Client: The target is a bacterial acyl carrier protein: MSDSFENEMRDLVSDITEVPADKLIPEADFIDDLDVDSLKAIEIVAAVEKKYRVVIPEEDIPKLRNLAEITSYVNKLRQN

The starting minibinder is: RRRRRRRTLNLDDEDLDLIVRRAIRAATKLIREASSGRSVPTSTLRFYYDVLEDLADFMPPETAEELEELIEALEGLM

Modelled complex:
């Protein structure tokens, strides 16, 4: 039901993008649905890497297009 | 209707520095990989090209020159 890690990520992304948290539906595309540009997308990634102490490969960054994908990606990195 | 009319960065200096360093690191690594014969998708190169183009307008001359060198390298790989 609730996923506290996903909610943590939603709040982080909301703070960076200034998109209201209730608009950050897990499958909403940052660029296409939420008007987030590529500069903001890299800002999200940099903040995620800093907060969770992970490294996201450069070729994967453009693929992380929604909250669900970035949440799942980071969660997998932390489980290893 | 969404477009980049004029980008004024409303970012703290720390946040801007973080983004710039991350973008430089990413572009440098991808250029090295593509130059060594690894397949790097054009869409990935385009993503970083666009990021660096946007950033260059807000950087001091020395940093802007570094970004423009990376932009030129990316363009040559696309």
């Amino acid at each position: 039901m609730s996923d506290s890690f996903e909610n943590e990520m939603r709040d982080l992304v909301s703070d960076i993008t200034e998109v209201p948290a209730d608009k950050l539906i897990p499958e909403a595309d940052f660029i296409d649905d939420l008007d987030v540009d590529s500069l903001k997308a890299i800002e999200i990634v940099a903040a995620v890497e800093k907060k969770y102490r992970v490294v996201i490969p450069e070729e994967d960054i453009p693929k992380l297009r929604n909250l669900a994908e970035i949440t799942s990606y980071v969660n997998k990195l932390r489980q290893n | 209707r969404r477009r980049r009319r004029r980008r004024t960065l409303n970012l703290d200096d720390e946040d801007l520095d973080l983004i710039v360093r991350r973008a430089i690191r990413a572009a440098t690594k991808l250029i090295r990989e593509a130059s060594s014969g690894r397949s790097v998708p054009t869409s990935t190169l385009r993503f970083y090209y666009d990021v660096l183009e946007d950033l260059a307008d807000f950087m001091p001359p020395e940093t802007a020159e570094e970004l423009e060198e990376l932009i030129e390298a990316l363009e040559g790989l696309m």

All structures and binding effects discussed here are computed, not measured.

What happens with Phe47→Asn and Tyr48→Asn in the binder's second helix?

Consultant: Phe47 rests against target Ser38, Ala41, Ile61 and Pro62. Tyr48 contacts target Glu58 and Pro62 and hydrogen-bonds to the Glu58 backbone. With both replaced, computed binding drops sharply, and the starting design remains the template, the best so far on which each variant is built. No reliable bound arrangement emerges. Small polar side chains probably cannot cover this largely nonpolar patch, though the two losses cannot be separated.

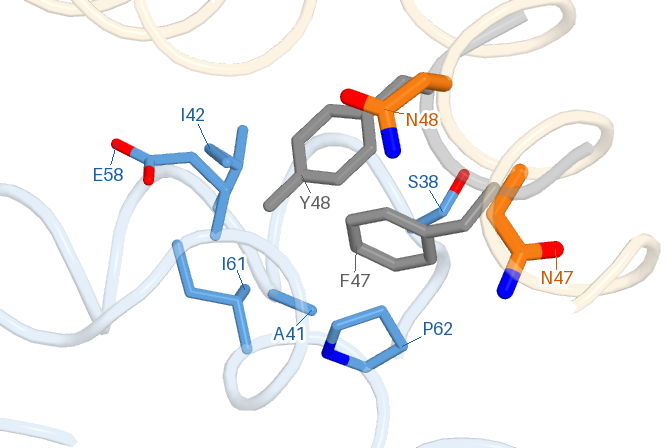
Phe47→Asn and Tyr48→Asn are overlaid on the earlier pose, with old side chains gray, new ones orange, and target residues including Ser38, Glu58, Ile61 and Pro62 blue. Here and below, any dashes link polar atoms that lie close in one sampled model; the text goes by what most predictions agree on, which may be fewer bonds.

Client: What about Arg2→Pro, Asp17→Arg and Asp54→Ala?

Consultant: Arg2 and Asp17 have no lasting target contact, while Asp54 in helix 2 grazes target Leu39. Predicted affinity is about the same, so the template stays. Ala54 settles against Leu39, a reasonable nonpolar pairing that brings no evident gain, and the other two positions remain uninvolved.

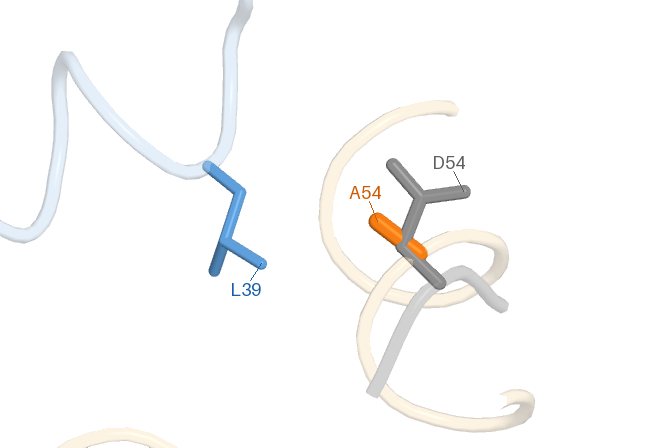
Asp54→Ala is shown beside target Leu39.

Client: And Leu11→Tyr with Leu55→Phe?

Consultant: Loop residue Leu11 brushes target Glu43, and Leu55 in helix 2 leans on target Leu39. The variant is level with the template by the score and is not kept. Tyr11 only skims target Ile16, Glu43 and Ala47, while Phe55 takes over the Leu39 contact. Elsewhere, target Ser38 gains a hydrogen bond from binder Asp54 but loses its packing with binder Phe47, so the changes may cancel.

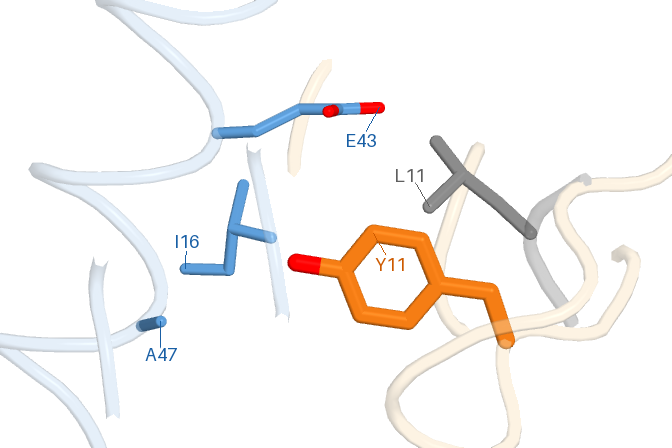
Leu11→Tyr appears near target Ile16, Glu43 and Ala47, with the old binder overlaid on the new pose.

Client: How do Leu18→Thr, Lys29→Arg and Glu33→Lys fare in helix 1?

Consultant: Leu18 contacts target Ala46, Lys29 forms a salt bridge with target Glu58, and Glu33 sits near the like charge of target Glu59. Computed binding hardly moves, and the template stands. Arg29 keeps the bridge and Lys33 adds one to Glu59, but Thr18 loses contact. Better charge matching does not necessarily improve the prediction.

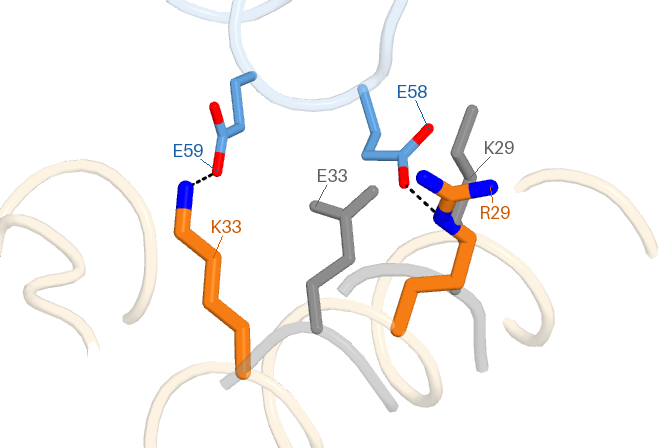
Lys29→Arg and Glu33→Lys are drawn with target Glu58 and Glu59.

Client: What comes of Leu11→Asp, Leu18→Phe and Ala26→Leu?

Consultant: Leu11 lightly touches target Glu43, Leu18 meets target Ala46, and Ala26 in helix 1 lies against target Glu58. This variant is predicted to bind worse and is dropped. The binder shifts: Asp11 has no stable partner, Phe18 only grazes Ala46, and Leu26 still meets Glu58. Extra bulk may displace the helix, or the acidic target may repel Asp11.

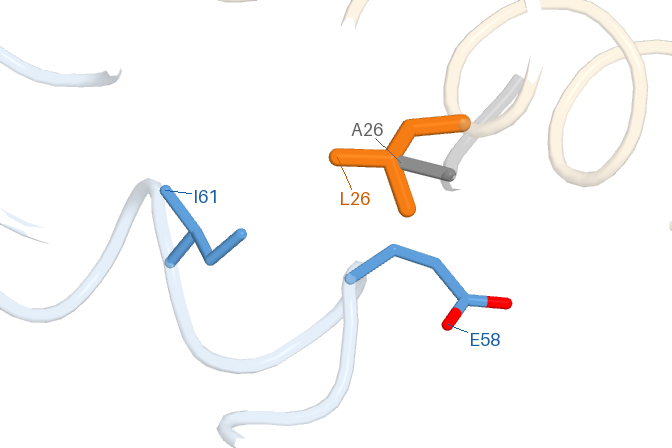
Ala26→Leu is shown near target Glu58 and Ile61.

Client: What about Ile19→Asn and Leu30→Asn?

Consultant: Both are in helix 1, where Ile19 presses on target Glu43 and Leu30 just reaches target Glu59. Predicted affinity falls, leaving the template in place. The binder has no dependable placement, so new contacts cannot be read. Lost nonpolar packing is a plausible cause.

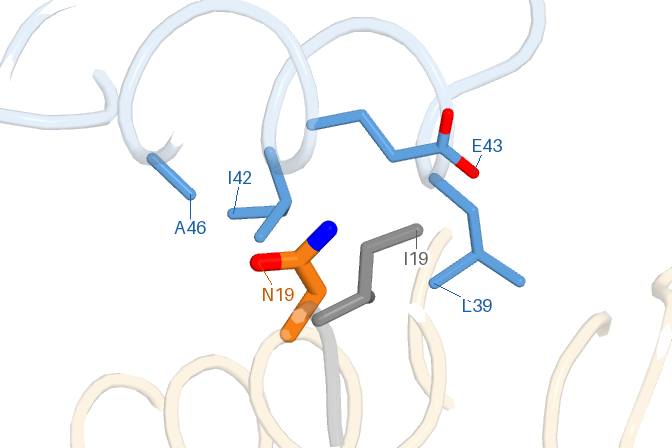
Ile19→Asn appears with target Leu39, Ile42, Glu43 and Ala46.

Client: And the loop mutations Arg2→Leu, Arg7→Met and Leu11→Met?

Consultant: Arg2 has no regular partner, Arg7 forms a salt bridge with target Asp37, and Leu11 skims target Glu43. Computed binding holds steady, as does the template. Leu2 stays free, Met7 gives up the bridge, and Met11 lies more fully against Glu43. That bridge appears dispensable.

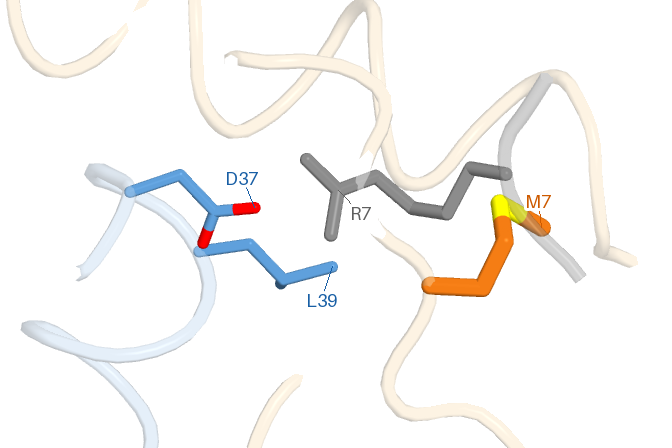
Arg7→Met is drawn beside target Asp37 and Leu39.

Client: What do Arg22→Trp and Asp54→Val do?

Consultant: Arg22 in helix 1 forms salt bridges with target Glu49 and Glu58 and hydrogen-bonds to the backbone of target Ile56. Asp54 brushes target Leu39. The variant is inferior by the score and is set aside. Trp22 lies against target Glu58 and Ile61, and Val54 against Leu39. That packing probably cannot replace a positive charge between acidic side chains.

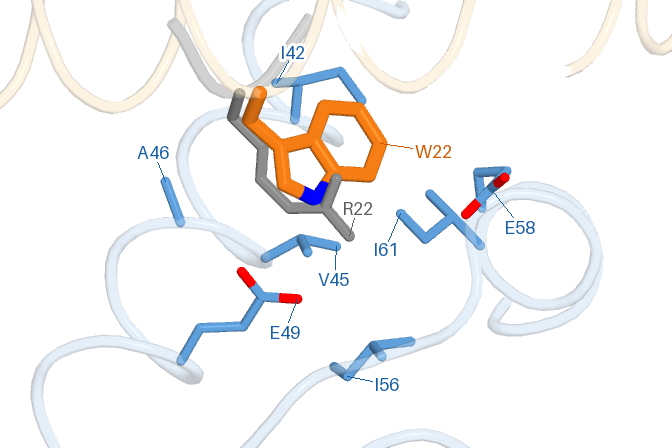
Arg22→Trp is shown among target residues including Glu49, Ile56, Glu58 and Ile61.

Client: How about Ile19→Val with Val51→Leu?

Consultant: Ile19 contacts target Glu43, and Val51 in helix 2 sits against target Ser38, Leu39 and Ile42. Predicted affinity is essentially unchanged, so neither mutation is kept. Val19 now meets Ile42, and Leu51 retains valine's partners. Both sites seem to tolerate modest aliphatic swaps.

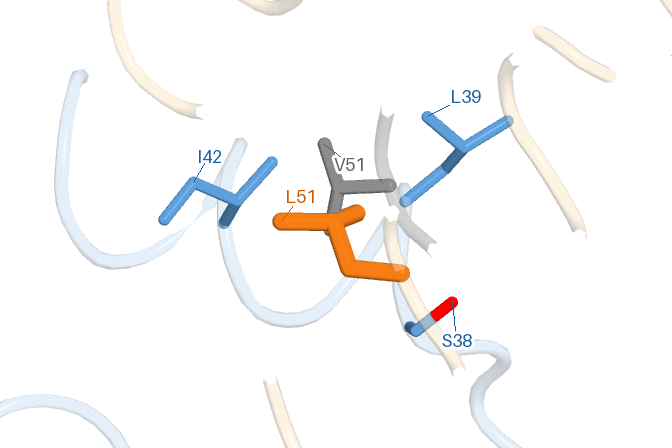
Val51→Leu appears with target Ser38, Leu39 and Ile42.

Client: And Arg2→Pro, Arg7→Glu and Ile19→Leu?

Consultant: Arg2 is unengaged, Arg7 pairs with target Asp37, and Ile19 meets target Glu43. The variant is predicted to bind about as well as the template, which stays. Neither Pro2 nor Glu7 holds a contact, while Leu19 spans target Ile42 and Glu43. Even charge reversal at position 7 is tolerated here, although leucine's wider reach could mask a cost.

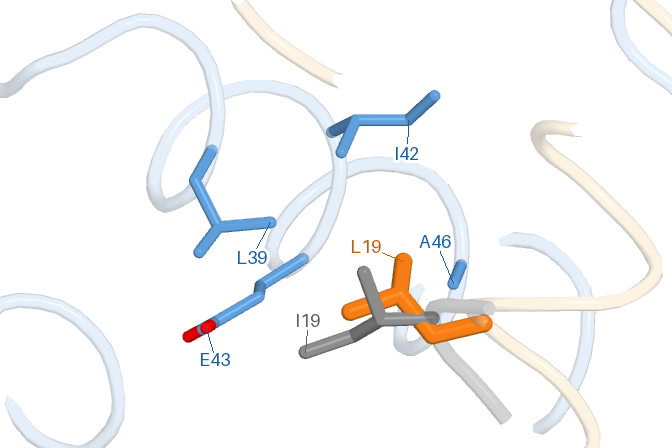
Ile19→Leu is drawn with target Leu39, Ile42, Glu43 and Ala46.

Client: What happens with Leu30→Lys and Tyr48→Phe?

Consultant: Leu30 grazes target Glu59. Tyr48 covers target Glu58 and Pro62 and hydrogen-bonds to the Glu58 backbone. Computed binding goes down, and the template is retained. Lys30 rests on Glu59, but Phe48 keeps only Pro62, and binder Ile19 loses target Glu43. Removing the hydroxyl and its hold on Glu58 is a likely cause, though Lys30 may contribute.

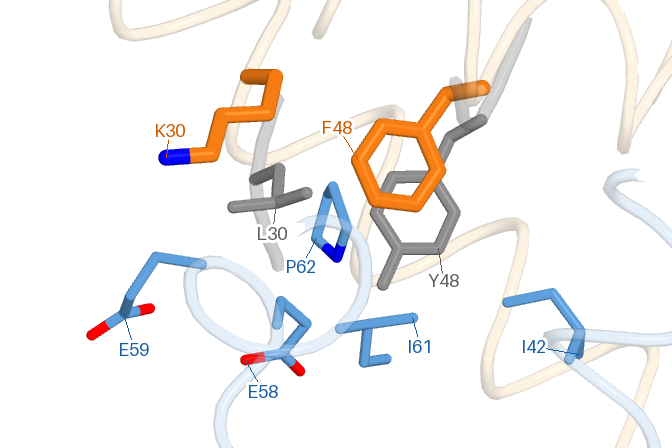
Tyr48→Phe and Leu30→Lys are shown with target Ile42, Glu58, Glu59, Ile61 and Pro62.

Client: What about Leu11→Phe and Leu18→Val?

Consultant: Leu11 just reaches target Glu43, and Leu18 lies on target Ala46. By the score there is little difference, so the template carries on. Phe11 makes fuller contact with Glu43, while Val18 loses touch with the target. Either these changes offset each other or neither matters much.

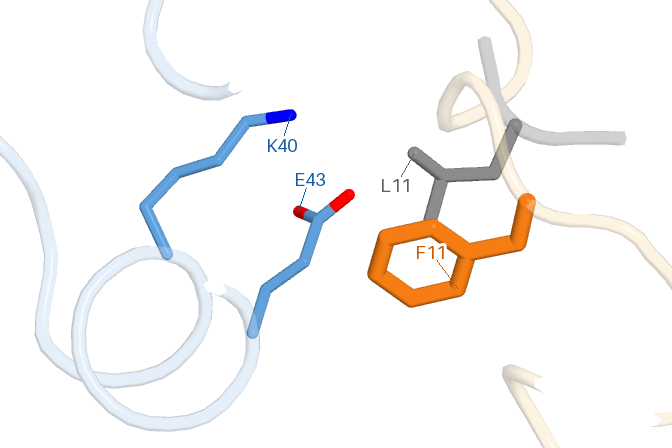
Leu11→Phe appears beside target Lys40 and Glu43.

Client: And Thr44→Asp with Tyr48→Trp?

Consultant: Thr44 in helix 2 skims target Glu59 and Pro62, while Tyr48 contacts Pro62 and hydrogen-bonds to the backbone of target Glu58. Predicted affinity rises, and this variant becomes the template. Asp44 rests on Pro62 and forms a salt bridge with target Lys63. Trp48 loses the hydrogen bond but spreads across target Ile42, Glu58, Ile61 and Pro62. The larger ring may compensate through packing in a way phenylalanine cannot, though the new bridge could share the credit.

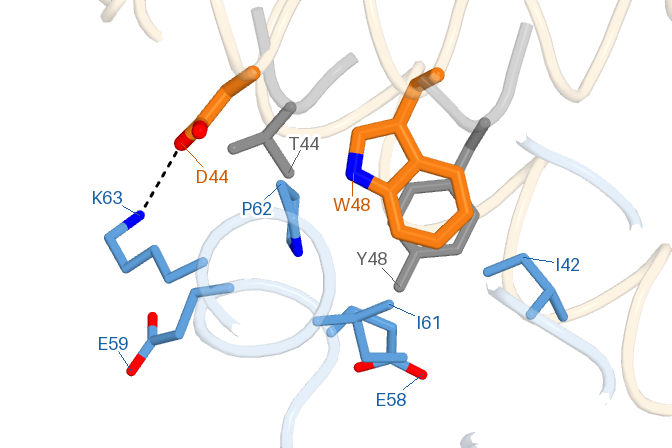
Tyr48→Trp and Thr44→Asp are drawn with target residues including Ile42, Glu58, Ile61, Pro62 and Lys63.

Client: How do Val51→Ala and Asp54→Ser fare?

Consultant: In this template, Val51 contacts target Ser38 and Ile42, and Asp54 lies on target Leu39 near the like charge of target Asp37. The variant is superior by the score, so both mutations are carried forward. Ala51 touches its partners only lightly, Ser54 keeps Leu39, and binder Phe47 gains a backbone hydrogen bond to Ser38. A smaller residue at 51 may let the helix seat better. Relief of repulsion may also help, although earlier variants lacking Asp54 show no gain.

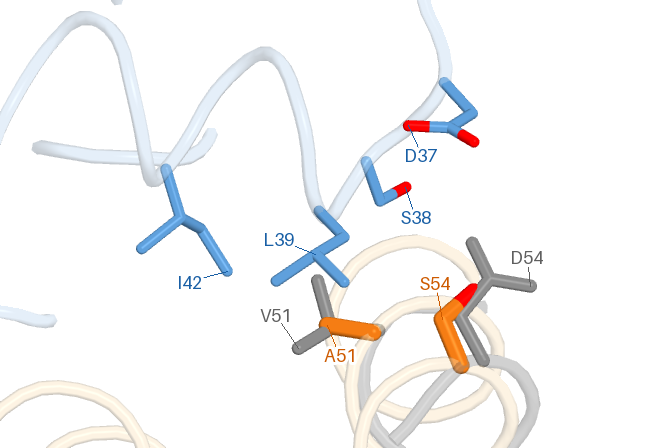
Val51→Ala and Asp54→Ser are shown with target Asp37, Ser38, Leu39 and Ile42.

Client: What comes of Ile19→Leu, Arg22→Lys and Ala26→Gly?

Consultant: Ile19 now contacts target Ile42. Arg22 bridges target Glu49 and Glu58 and bonds to the Ile56 backbone, and Ala26 lies against Glu58. Computed binding goes up, making this the new template. Leu19 covers target Leu39, Ile42 and Glu43. Lys22 keeps only the Glu49 bridge but lays its chain along target Ile42 and Ala46, while Gly26 scarcely meets Glu58. The helix may fit more snugly overall. Since Leu19 also occurs in an earlier neutral variant, any benefit from it may depend on its surroundings.

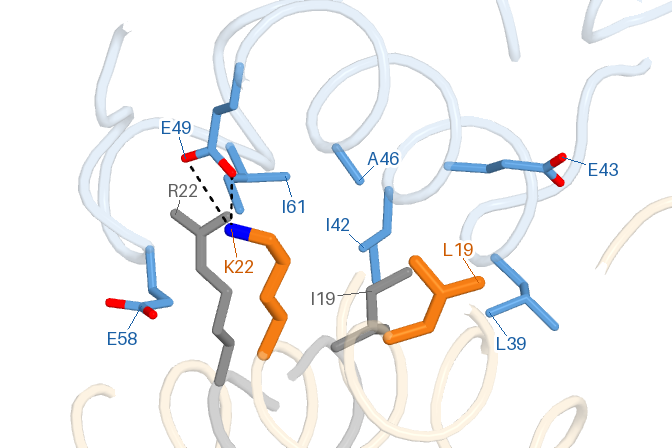
Arg22→Lys and Ile19→Leu appear with target residues including Leu39, Ile42, Glu43, Ala46 and Glu49.

Client: What about Asn10→Tyr, Leu19→Tyr and Phe47→Leu?

Consultant: Loop residue Asn10 has no stable contact, and Leu19 covers target Leu39, Ile42 and Glu43. Phe47 nestles among target Ile31, Ser38, Ala41, Ile42, Ile61 and Pro62. The variant is predicted to bind far worse, so the template stays. The binder shifts, with Tyr10 reaching target Ile16 and Glu43 and Tyr19 hydrogen-bonding to target Glu49. Leu47 retains only Pro62, and binder Lys22 loses its packing. Leucine probably underfills the phenylalanine's site, though the tyrosines may also drive the shift.

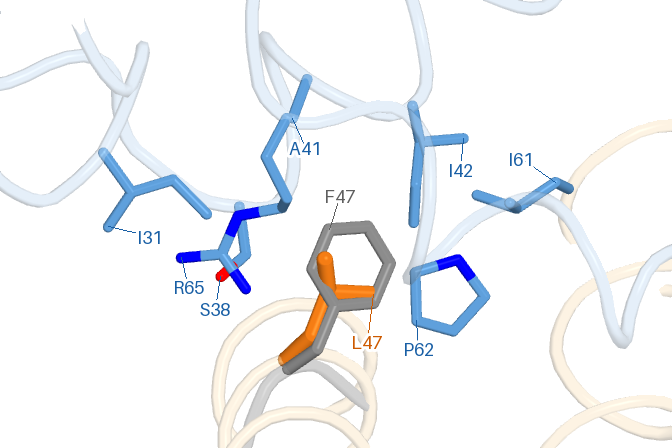
Phe47→Leu is drawn among target residues including Ile31, Ala41, Ile42, Ile61 and Pro62.

Client: And Arg46→Glu, Asp50→Gly and Glu65→Arg?

Consultant: Arg46 in helix 2 and Glu65 in helix 3 have no consistent target partner, and Asp50 brushes target Ser38. Predicted affinity stays about level, and none is adopted. Glu46 and Gly50 only graze Ser38, and Arg65 remains clear. The binder's loop picks up contacts with target Asp37 and Leu39, but the mutated sites seem peripheral.

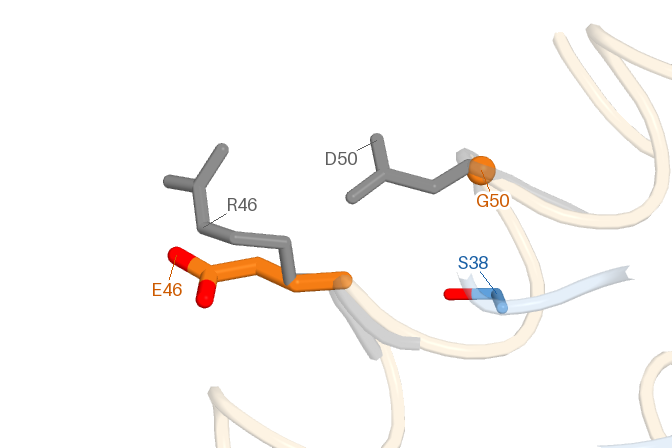
Asp50→Gly and Arg46→Glu are shown near target Ser38.

Client: What do Arg7→Ser and Glu53→Ala do?

Consultant: Here Arg7 forms a salt bridge with target Glu18, while Glu53 in helix 2 is unengaged. Computed binding is much the same, and the template is unchanged. Neither new residue holds on to the target, again suggesting that salt bridges from position 7 contribute little.

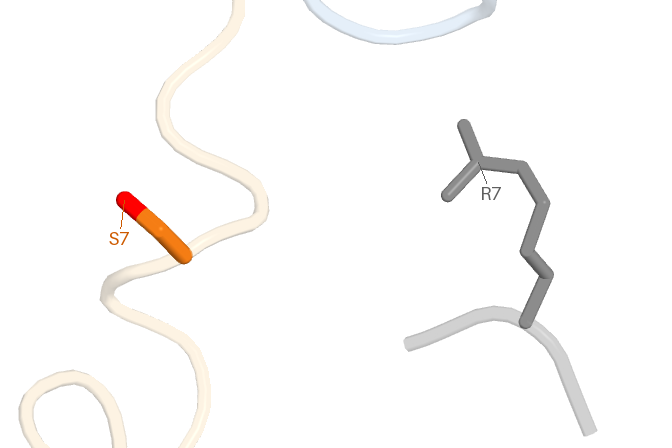
Arg7→Ser is shown with the old binder overlaid on the new pose and no target residue near enough to draw.

Client: Which design is best overall?

Consultant: The template carrying Ile19→Leu, Arg22→Lys, Ala26→Gly, Thr44→Asp, Tyr48→Trp, Val51→Ala and Asp54→Ser. It is predicted to bind far better than the start, with a confidently modelled interface.

Its sequence is: RRRRRRRTLNLDDEDLDLLVRKAIRGATKLIREASSGRSVPTSDLRFWYDALESLADFMPPETAEELEELIEALEGLM

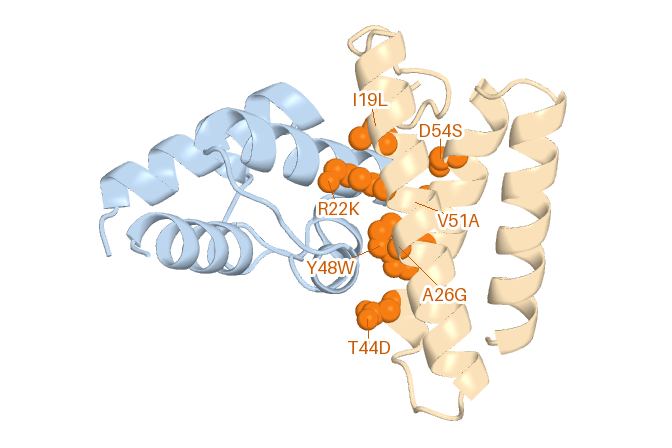
The whole final complex shows the target in pale blue, the binder in pale orange, and side chains that differ from the start as orange spheres.

Client: What does this target want from a binder?

Consultant: The predictions favor large aromatics, Phe47 and Trp48, on the target's nonpolar patch around Ile42, Ile61 and Pro62. Beside them they favor an aliphatic residue at binder position 19 and small residues at 26, 51 and 54, with a nonpolar residue at 55 covering target Leu39. At the rim, they favor a positive side chain at 22 facing target Glu49 and a negative one at 44 facing target Lys63. These preferences come from grouped mutations, so individual contributions remain inferences.

Changes to the loop's charges seem to offer little. The predictions argue against shrinking the aromatics at 47 and 48, putting asparagine or tyrosine at 19, adding bulk at 26, or trading the charge at 22 for a large neutral ring.